The target is ferredoxin from a Halobacteriovoraceae bacterium: MQKEKRDVKQHLFICGNIKEQGECCGAKNSPQLVAELKKKLKENKLYQEIKVSRSSCLGPCSQGISAVHFPSNELFTHIKADDVDELYELLVNRMALNVDSEDS

The starting binder is a nanobody, numbered sequentially along its chain: QVQLAETGGGLVQPGGARTLSCAASESVRRLLYAGWYRQAPGKPRELVAEINMVNKTDYGDSLKGRFTISRDNAANTVNLQMNNLAPEDTALYYCNAIRVFRYGEYDYWGQGTQVTVSS

The two are predicted to dock like this:
């Protein structure tokens, strides 16, 4: 096993879990949310620095779509499938903060 | 609301060089894209150069090598270095920026600065 630091500035993991019964984030259209965010990031050539991935259950499936953000280690809940622009704006604005600390 | 102000235009001799600067009313680090466009009389506006917030650049056809875009975070400007200027480079040069706000991407434009290459 080898260990390396990734050259990724942010990674958002969005729950895409699907259950036959009970609430799940996949049934709330989280896969489309992931796809739309990836598209926006790729179109603006940001995807190498900002990754968005579908994950299995992150715990709170009954509180809307859930996501975990790194490096902040924040848990987001109550995400709606149409929050694409809000999430995109958050990721982009946080990139400006990271650039401020590393720009030379 | 992002305000953009261009400086550095004027008259230049063929083969000469000139640097255009675009000052922004907010940090240039927050701009998703910043760039320069130009428009000669009777011609459509065309891309000269753009730079995104992670310093990936794009240039108009055949301008790479002569023209260089850069972002100066300390001066809070987006600069266009133009070398080996020719009469066909005569145009009104516009600064452009794209900012992401909660409800989408917004374009902003400066008023432009004239660059005239004498014959």
């Amino acid at each position: 096993m080898q260990k390396e630091k990734r050259d990724v500035k942010q990674h958002l993991f969005i729950c895409g879990n699907i259950k036959e019964q009970g609430e799940c984030c996949g049934a709330k259209n989280s896969p489309q949310l992931v796809a739309e965010l990836k598209k926006k990031l790729k179109e603006n050539k940001l995807y190498q620095e900002i990754k968005v991935s579908r994950s299995s259950c992150l715990g709170p499936c009954s509180q809307g779509i859930s996501a975990v953000h790194f490096p902040s280690n924040e848990l987001f809940t109550h995400i709606k499938a149409d929050d694409v622009d809000e999430l995109y704006e958050l990721l982009v604005n946080r990139m400006a903060l990271n650039v401020d600390s590393e720009d030379s | 609301q992002v305000q953009l102000a261009e400086t550095g235009g004027g008259l230049v001799q063929p083969g000469g060089a000139r640097t255009l600067s675009c000052a922004a009313s907010e940090s240039v680090r927050r701009l998703l894209y910043a760039g320069w466009y130009r428009q000669a009389p009777g011609k459509p506006r065309e891309l000269v150069a753009e730079i995104n917030m992670v310093n990936k650049t794009d240039y108009g056809d055949s301008l790479k090598g002569r023209f260089t875009i850069s972002r100066d975070n300390a001066a809070n400007t987006v600069n266009l270095q133009m070398n080996n200027l020719a009469p066909e480079d005569t145009a009104l040069y516009y600064c452009n920026a794209i900012r992401v706000f909660r409800y989408g991407e917004y374009d902003y434009w400066g008023q432009g600065t004239q660059v005239t290459v004498s014959s």

All structures and binding effects here come from computation, not measurement.

## Variant 1: R30F

Binder R30, in CDR1, only grazes target A96. If you try R30F, what do you anticipate for predicted binding?

Result: An improvement, and this becomes the working design. F30 rests against A96, whose small nonpolar side chain probably suits a ring better than a charge. Elsewhere, binder K56 gains a salt bridge to target E49, while binder L32 leaves target L46.

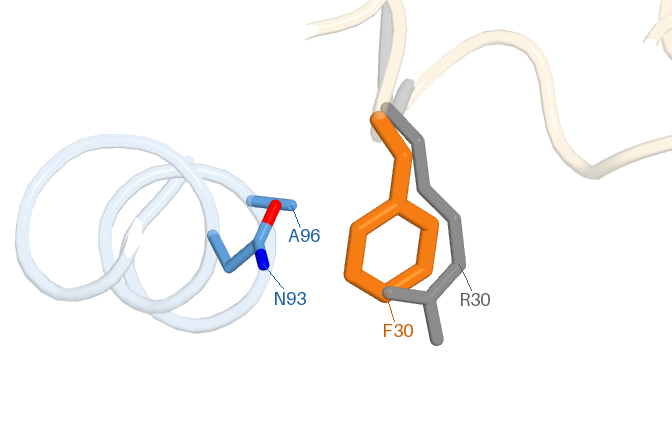
R30F beside target N93 and A96, with the old side chain gray, the new one orange and target residues blue. Throughout, dashed lines are the polar contacts of just the one model drawn; the text counts only contacts that most of the models share.

## Variant 2: V100I

Binder V100, in CDR3, sits against target Y88, E89 and V92. Is the target predicted to be bound less tightly after V100I?

Result: Yes, far less tightly, so V100 stays. No reliable pose emerges. The extra carbon may be hard to accommodate with the neighboring residues as they are.

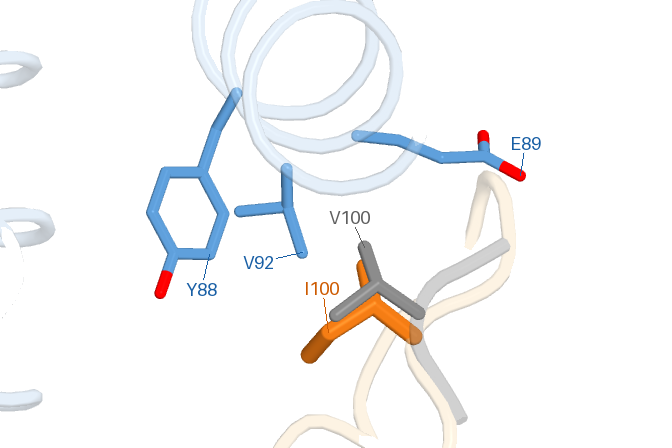
V100I with target Y88, E89 and V92.

## Variant 3: M53I + V100I

Binder M53, in CDR2, touches target V92, M95 and A96, while binder V100 meets target Y88, E89 and V92. Is M53I + V100I worth keeping for predicted binding?

Result: Not especially; it barely changes, and neither mutation is kept. I53 touches V92 and M95, I100 retains valine's partners, and binder Y103 reaches target D85, E86 and E89. M53I evidently offsets the cost of V100I, perhaps by letting the binder settle differently.

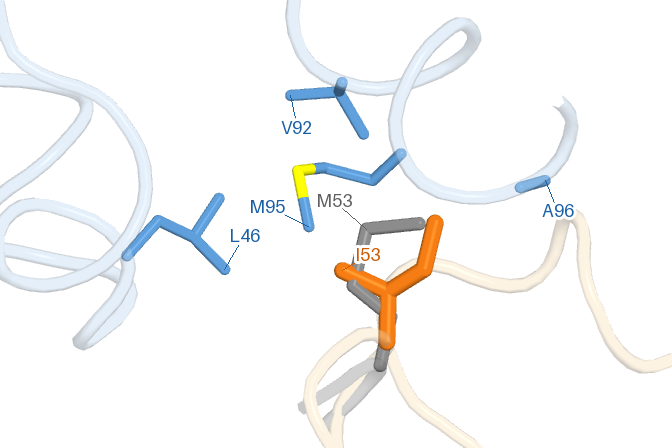
M53I with target L46, V92, M95 and A96.

## Variant 4: M53L + V54I

Binder M53 lies against target V92, M95 and A96, and binder V54 against target L46 and E49. Would you expect M53L + V54I to destabilise the modelled complex?

Result: Yes, it is likely much less stable, and the pair is dropped. No dependable pose is found. Both residues remain hydrophobic, so shape may be the problem, though neither can be singled out.

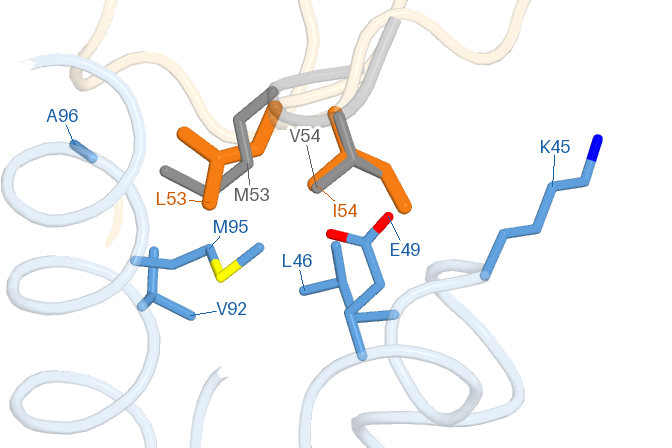
M53L + V54I with target K45, L46, E49, V92, M95 and A96.

## Variant 5: R99H

Binder R99, in CDR3, hydrogen-bonds to target N93. What does R99H do to predicted binding?

Result: It causes a steep decline, so R99 remains. The binder cannot be placed with confidence. Histidine is shorter and mostly uncharged, and may be unable to reach N93.

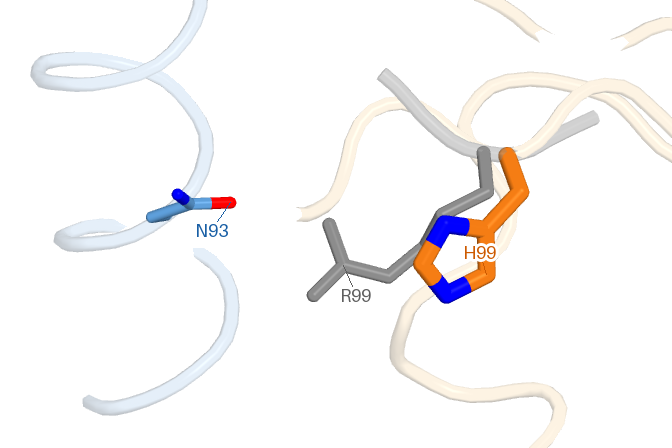
R99H with target N93.

## Variant 6: R29G

Binder R29, in CDR1, touches target A96 and hydrogen-bonds to its backbone. Does R29G loosen the predicted grip?

Result: Yes, greatly, and it is set aside. The pose becomes uncertain. Glycine has no side chain to make these contacts and may also leave the loop too flexible.

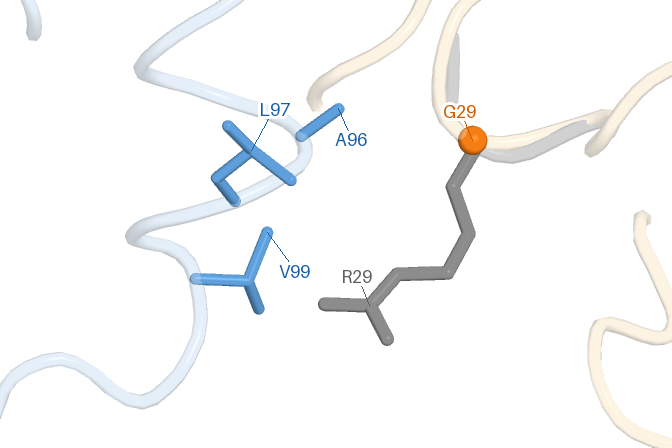
R29G with target A96, L97 and V99.

## Variant 7: Y33W

Binder Y33, in CDR1, leans on target N44. Would Y33W be worth adopting for predicted binding?

Result: Yes, binding is expected to improve, and it joins the working design. W33 hydrogen-bonds to N44 and covers both N44 and target K45, probably thanks to its broader ring and NH donor. K45 also gains a backbone hydrogen bond from binder N52 and a salt bridge with binder D58.

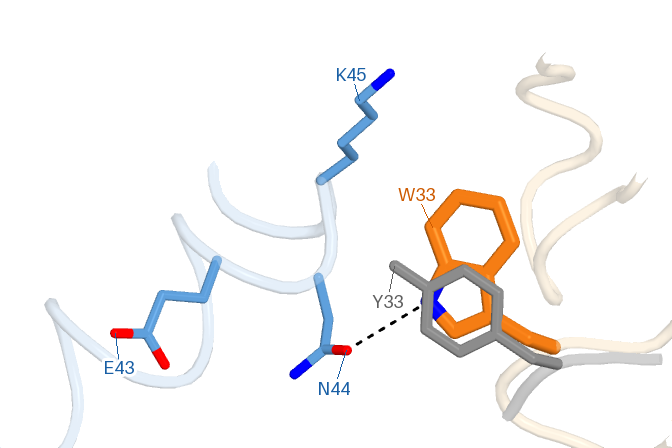
Y33W with target E43, N44 and K45.

## Variant 8: L32R

Binder L32, in CDR1, rests on target N44. Would you expect L32R to destabilise the modelled complex?

Result: Yes, probably severely, so L32 stays. No convincing pose results. A long, charged side chain may fit poorly in a spot close to target L46 and Y88.

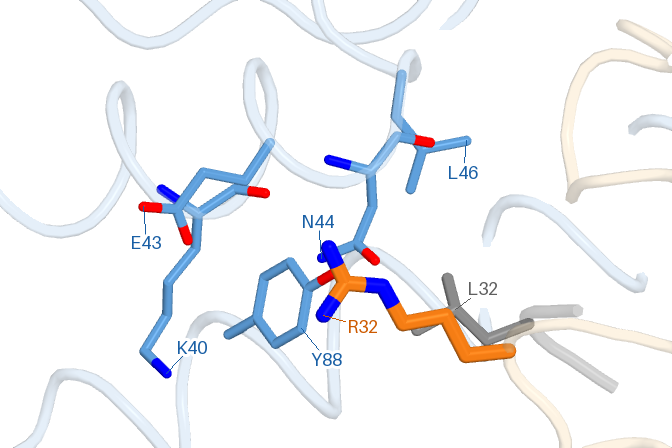
L32R laid onto the earlier design's pose, with target K40, E43, N44, L46 and Y88.

## Variant 9: N52L

Binder N52, in CDR2, hydrogen-bonds to the backbone of target N44 and K45. What outcome do you anticipate for predicted binding with N52L?

Result: A large decline, and N52 is retained. The binder finds no trustworthy placement. Leucine is similar in size but cannot hydrogen-bond through its side chain, which likely leaves those backbone groups unpartnered.

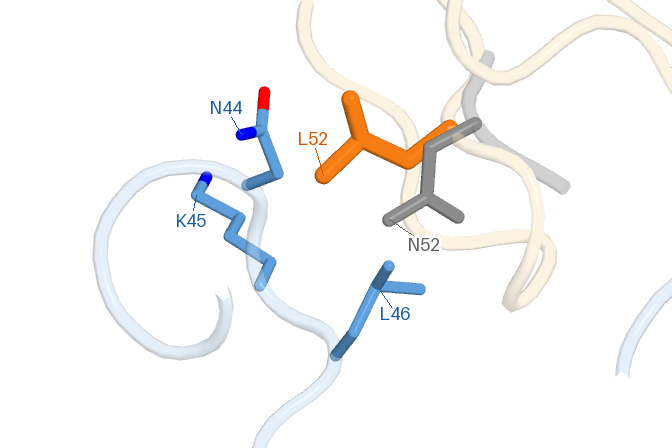
N52L laid onto the earlier design's pose, with target N44, K45 and L46.

## Variant 10: R29Y + K56L

Binder R29 now touches target A96 and forms a salt bridge with target D100. Binder K56, in CDR2, lies along target K45, hydrogen-bonds to its backbone and to target Q48, and pairs with target E49. Is predicted binding less tight after R29Y + K56L?

Result: Yes, and the working design stands. Y29 touches A96 and target V99, while L56 keeps only nonpolar contact with K45. The lost salt bridges and hydrogen bonds plausibly explain the decline, but the mutations' shares are unclear.

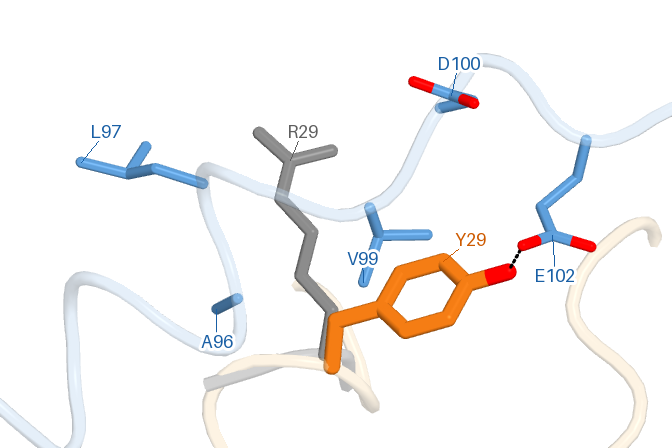
R29Y with target A96, L97, V99, D100 and E102.

## Variant 11: M53T

Binder M53 now nestles among target L46, V92, M95 and A96. Is M53T worth keeping for predicted binding?

Result: No, it falls sharply, and the mutation is discarded. There is no credible pose. Threonine is branched like isoleucine, but probably too small and polar for this hydrophobic patch.

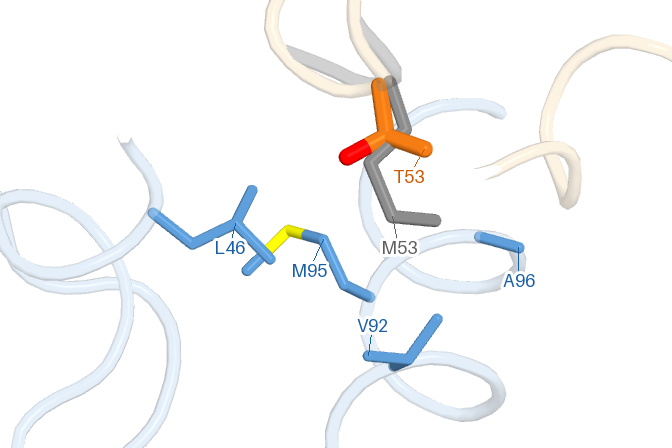
M53T laid onto the earlier design's pose, with target L46, V92, M95 and A96.

## Variant 12: L32H

Binder L32 contacts target N44. Would L32H destabilise the modelled complex?

Result: Yes, it is likely far less stable, so leucine stays. The placement is again unreliable. A flat, polar ring may be a poor substitute for leucine's compact hydrocarbon shape.

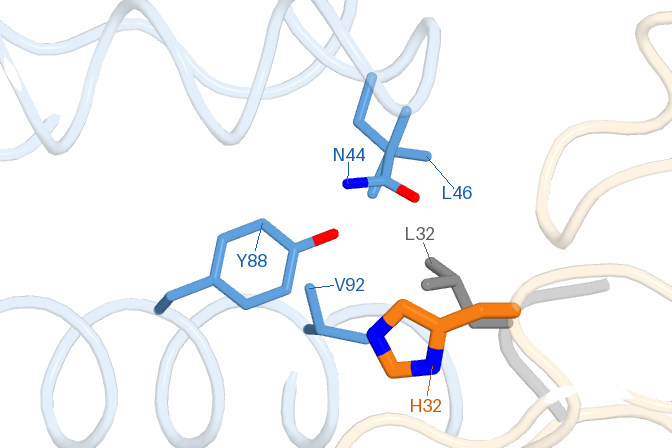
L32H with target N44, L46, Y88 and V92.

## Variant 13: R29Y

Binder R29 meets target A96 and pairs with target D100. What do you anticipate for predicted binding with R29Y alone?

Result: A large decline, so it is not adopted. No clear pose emerges. As with glycine, losing arginine's long polar side chain may matter. The contacts do not explain why adding K56L softens the loss.

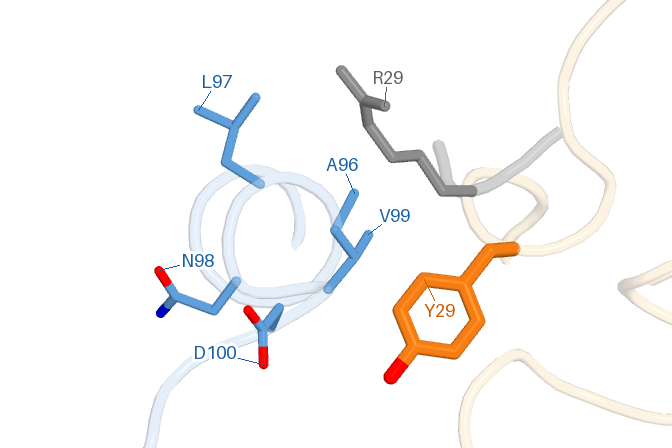
R29Y with target A96, L97, N98, V99 and D100.

## Variant 14: L32Y

Binder L32 sits beside target N44. Is the target expected to be held less tightly after L32Y?

Result: Yes, much less tightly, and L32 is kept. The pose is left in doubt. Arginine, histidine and tyrosine all fare badly here, suggesting a snug site that disfavors larger or more polar groups.

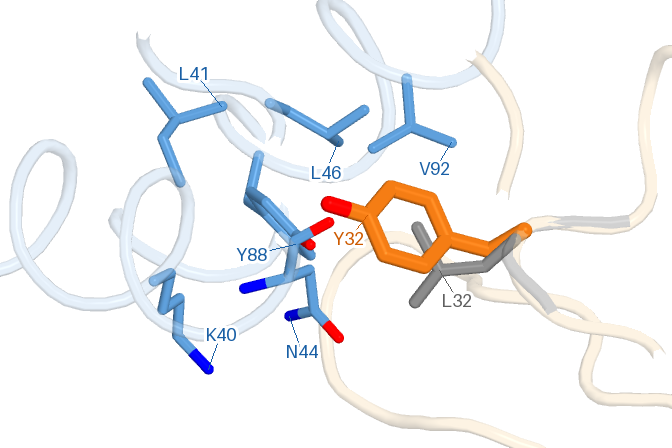
L32Y laid onto the earlier design's pose, with target K40, L41, N44, L46, Y88 and V92.

## Variant 15: M53I + Y103N

Binder M53 touches target L46, V92, M95 and A96. Binder Y103, in CDR3, touches target D85, E86 and E89, with a backbone hydrogen bond to E89. Is M53I + Y103N worth adopting for predicted binding?

Result: Yes, it improves, and both mutations enter the working design. I53 contacts V92 and A96, and N103 only brushes D85. Binder R102 settles against E89, while binder N52 loses its bond to target K45. These sparser contacts do not explain the gain, and neither mutation can be credited alone.

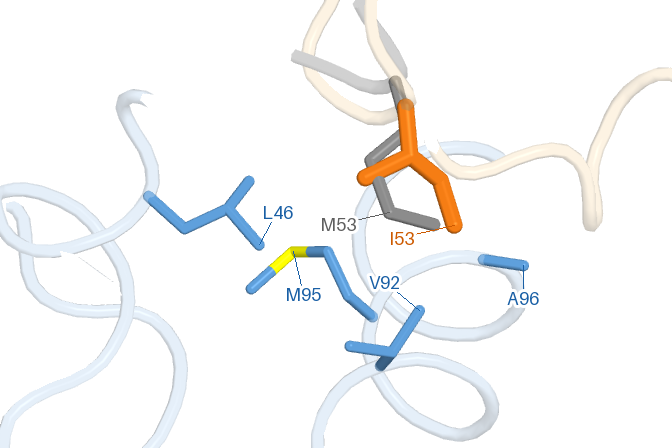
M53I with target L46, V92, M95 and A96.

## Variant 16: R102S + N103R

In CDR3, binder R102 lies against target E89, and binder N103 skims target D85. Would R102S + N103R destabilise the modelled complex?

Result: Yes, it is likely destabilised, and the pair is left out. S102 makes a backbone hydrogen bond to E89, while R103 hardly reaches D85. Moving the positive charge along the loop yields no salt bridge, though the cause of the decline is uncertain.

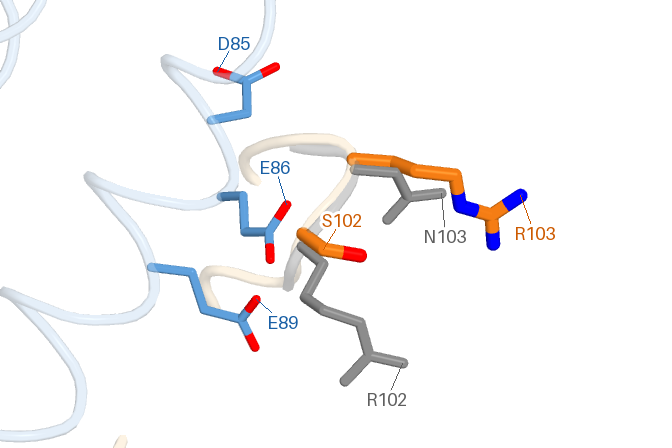
R102S + N103R with target D85, E86 and E89.

## Variant 17: V54A + R102S

Binder V54 touches target L46, E49 and M95, and binder R102 touches target E89. What happens to predicted binding with V54A + R102S?

Result: Essentially no change, and neither is carried forward. A54 keeps only E49, and binder K56 loses its hydrogen bonds to target K45 and Q48. S102 meets target E86 and makes a backbone hydrogen bond to E89. Serine seems tolerable here, which casts suspicion on N103R in the previous variant.

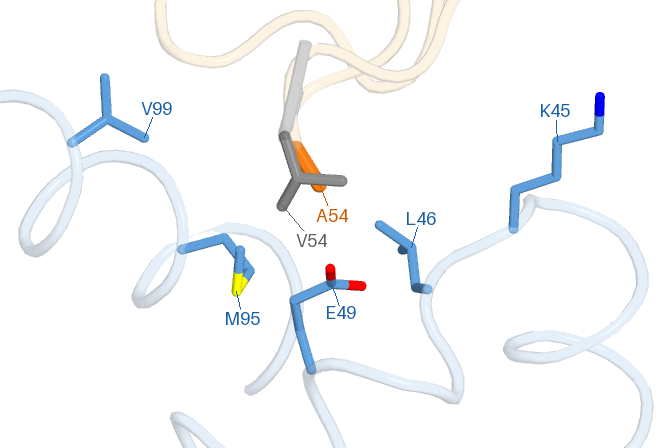
V54A with target K45, L46, E49, M95 and V99.

## Variant 18: E105F

Binder E105, in CDR3, makes only glancing contact with target N44 and Y88. Does E105F weaken predicted binding?

Result: Yes, greatly, so E105 stays. F105 finds no lasting partner on the target. Binder L32 leaves target V92, and binder R102 trades target E89 for a salt bridge with target E86. These shifts hardly explain so large a loss; glutamate may help shape the loop.

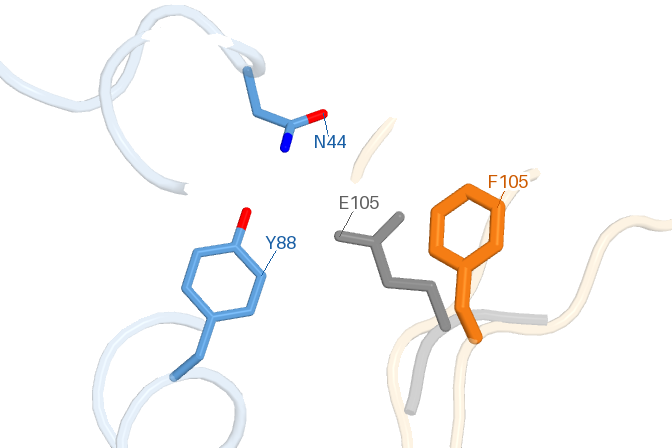
E105F with target N44 and Y88.

## Variant 19: V54A

Binder V54 rests against target L46, E49 and M95. Is V54A alone worth keeping for predicted binding?

Result: Not especially; it barely changes, and V54 remains. A54 touches only E49. Binder N52 replaces binder K56 in bonding to the backbone of target K45, and binder F30 leaves target N93. Valine's extra contacts seem dispensable, and the similar outcome with R102S added suggests that mutation also matters little.

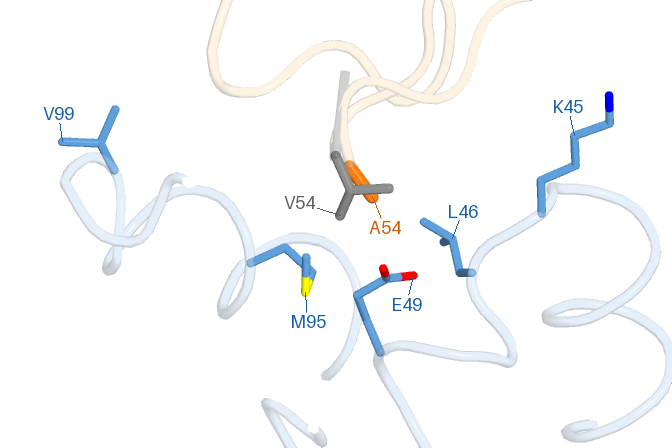
V54A with target K45, L46, E49, M95 and V99.

## What the target wants

The best design carries R30F + Y33W + M53I + Y103N. Its predicted binding is far better than the start's, with a moderately confident interface: QVQLAETGGGLVQPGGARTLSCAASESVRFLLWAGWYRQAPGKPRELVAEINIVNKTDYGDSLKGRFTISRDNAANTVNLQMNNLAPEDTALYYCNAIRVFRNGEYDYWGQGTQVTVSS

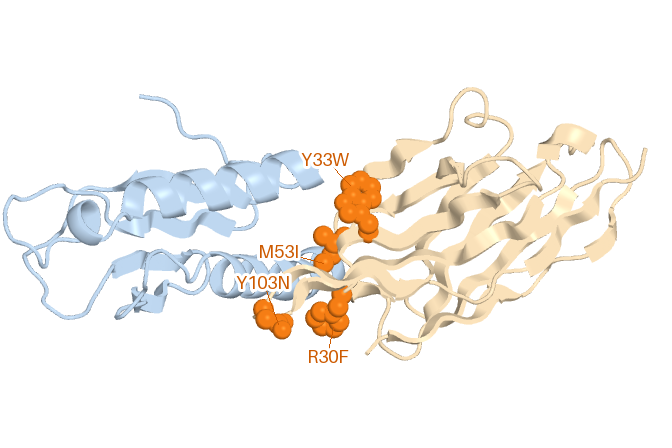
The final complex, with the target pale blue, the binder pale orange and side chains that differ from the start as orange spheres.

The predictions favor hydrophobic side chains against the target helix bearing V92, M95, A96 and L97: phenylalanine at binder position 30, isoleucine or methionine at 53, and valine at 100, where isoleucine is tolerated only alongside M53I. Binder R99 adds a hydrogen bond to target N93.

Around target N44 to E49, they favor leucine at binder position 32, tryptophan at 33 and the backbone-bonding asparagine at 52. Binder K56 and D58 supply charges complementary to target E49 and K45. Binder positions 54 and 102 are more forgiving, accepting alanine and serine respectively, and asparagine at 103 does well in company with I53.

The predictions argue against larger or polar residues at binder position 32, leucine at 52, threonine at 53, histidine at 99 and the pair M53L + V54I. They also favor leaving binder R29 and E105 alone, although neither is a main contact in the final model.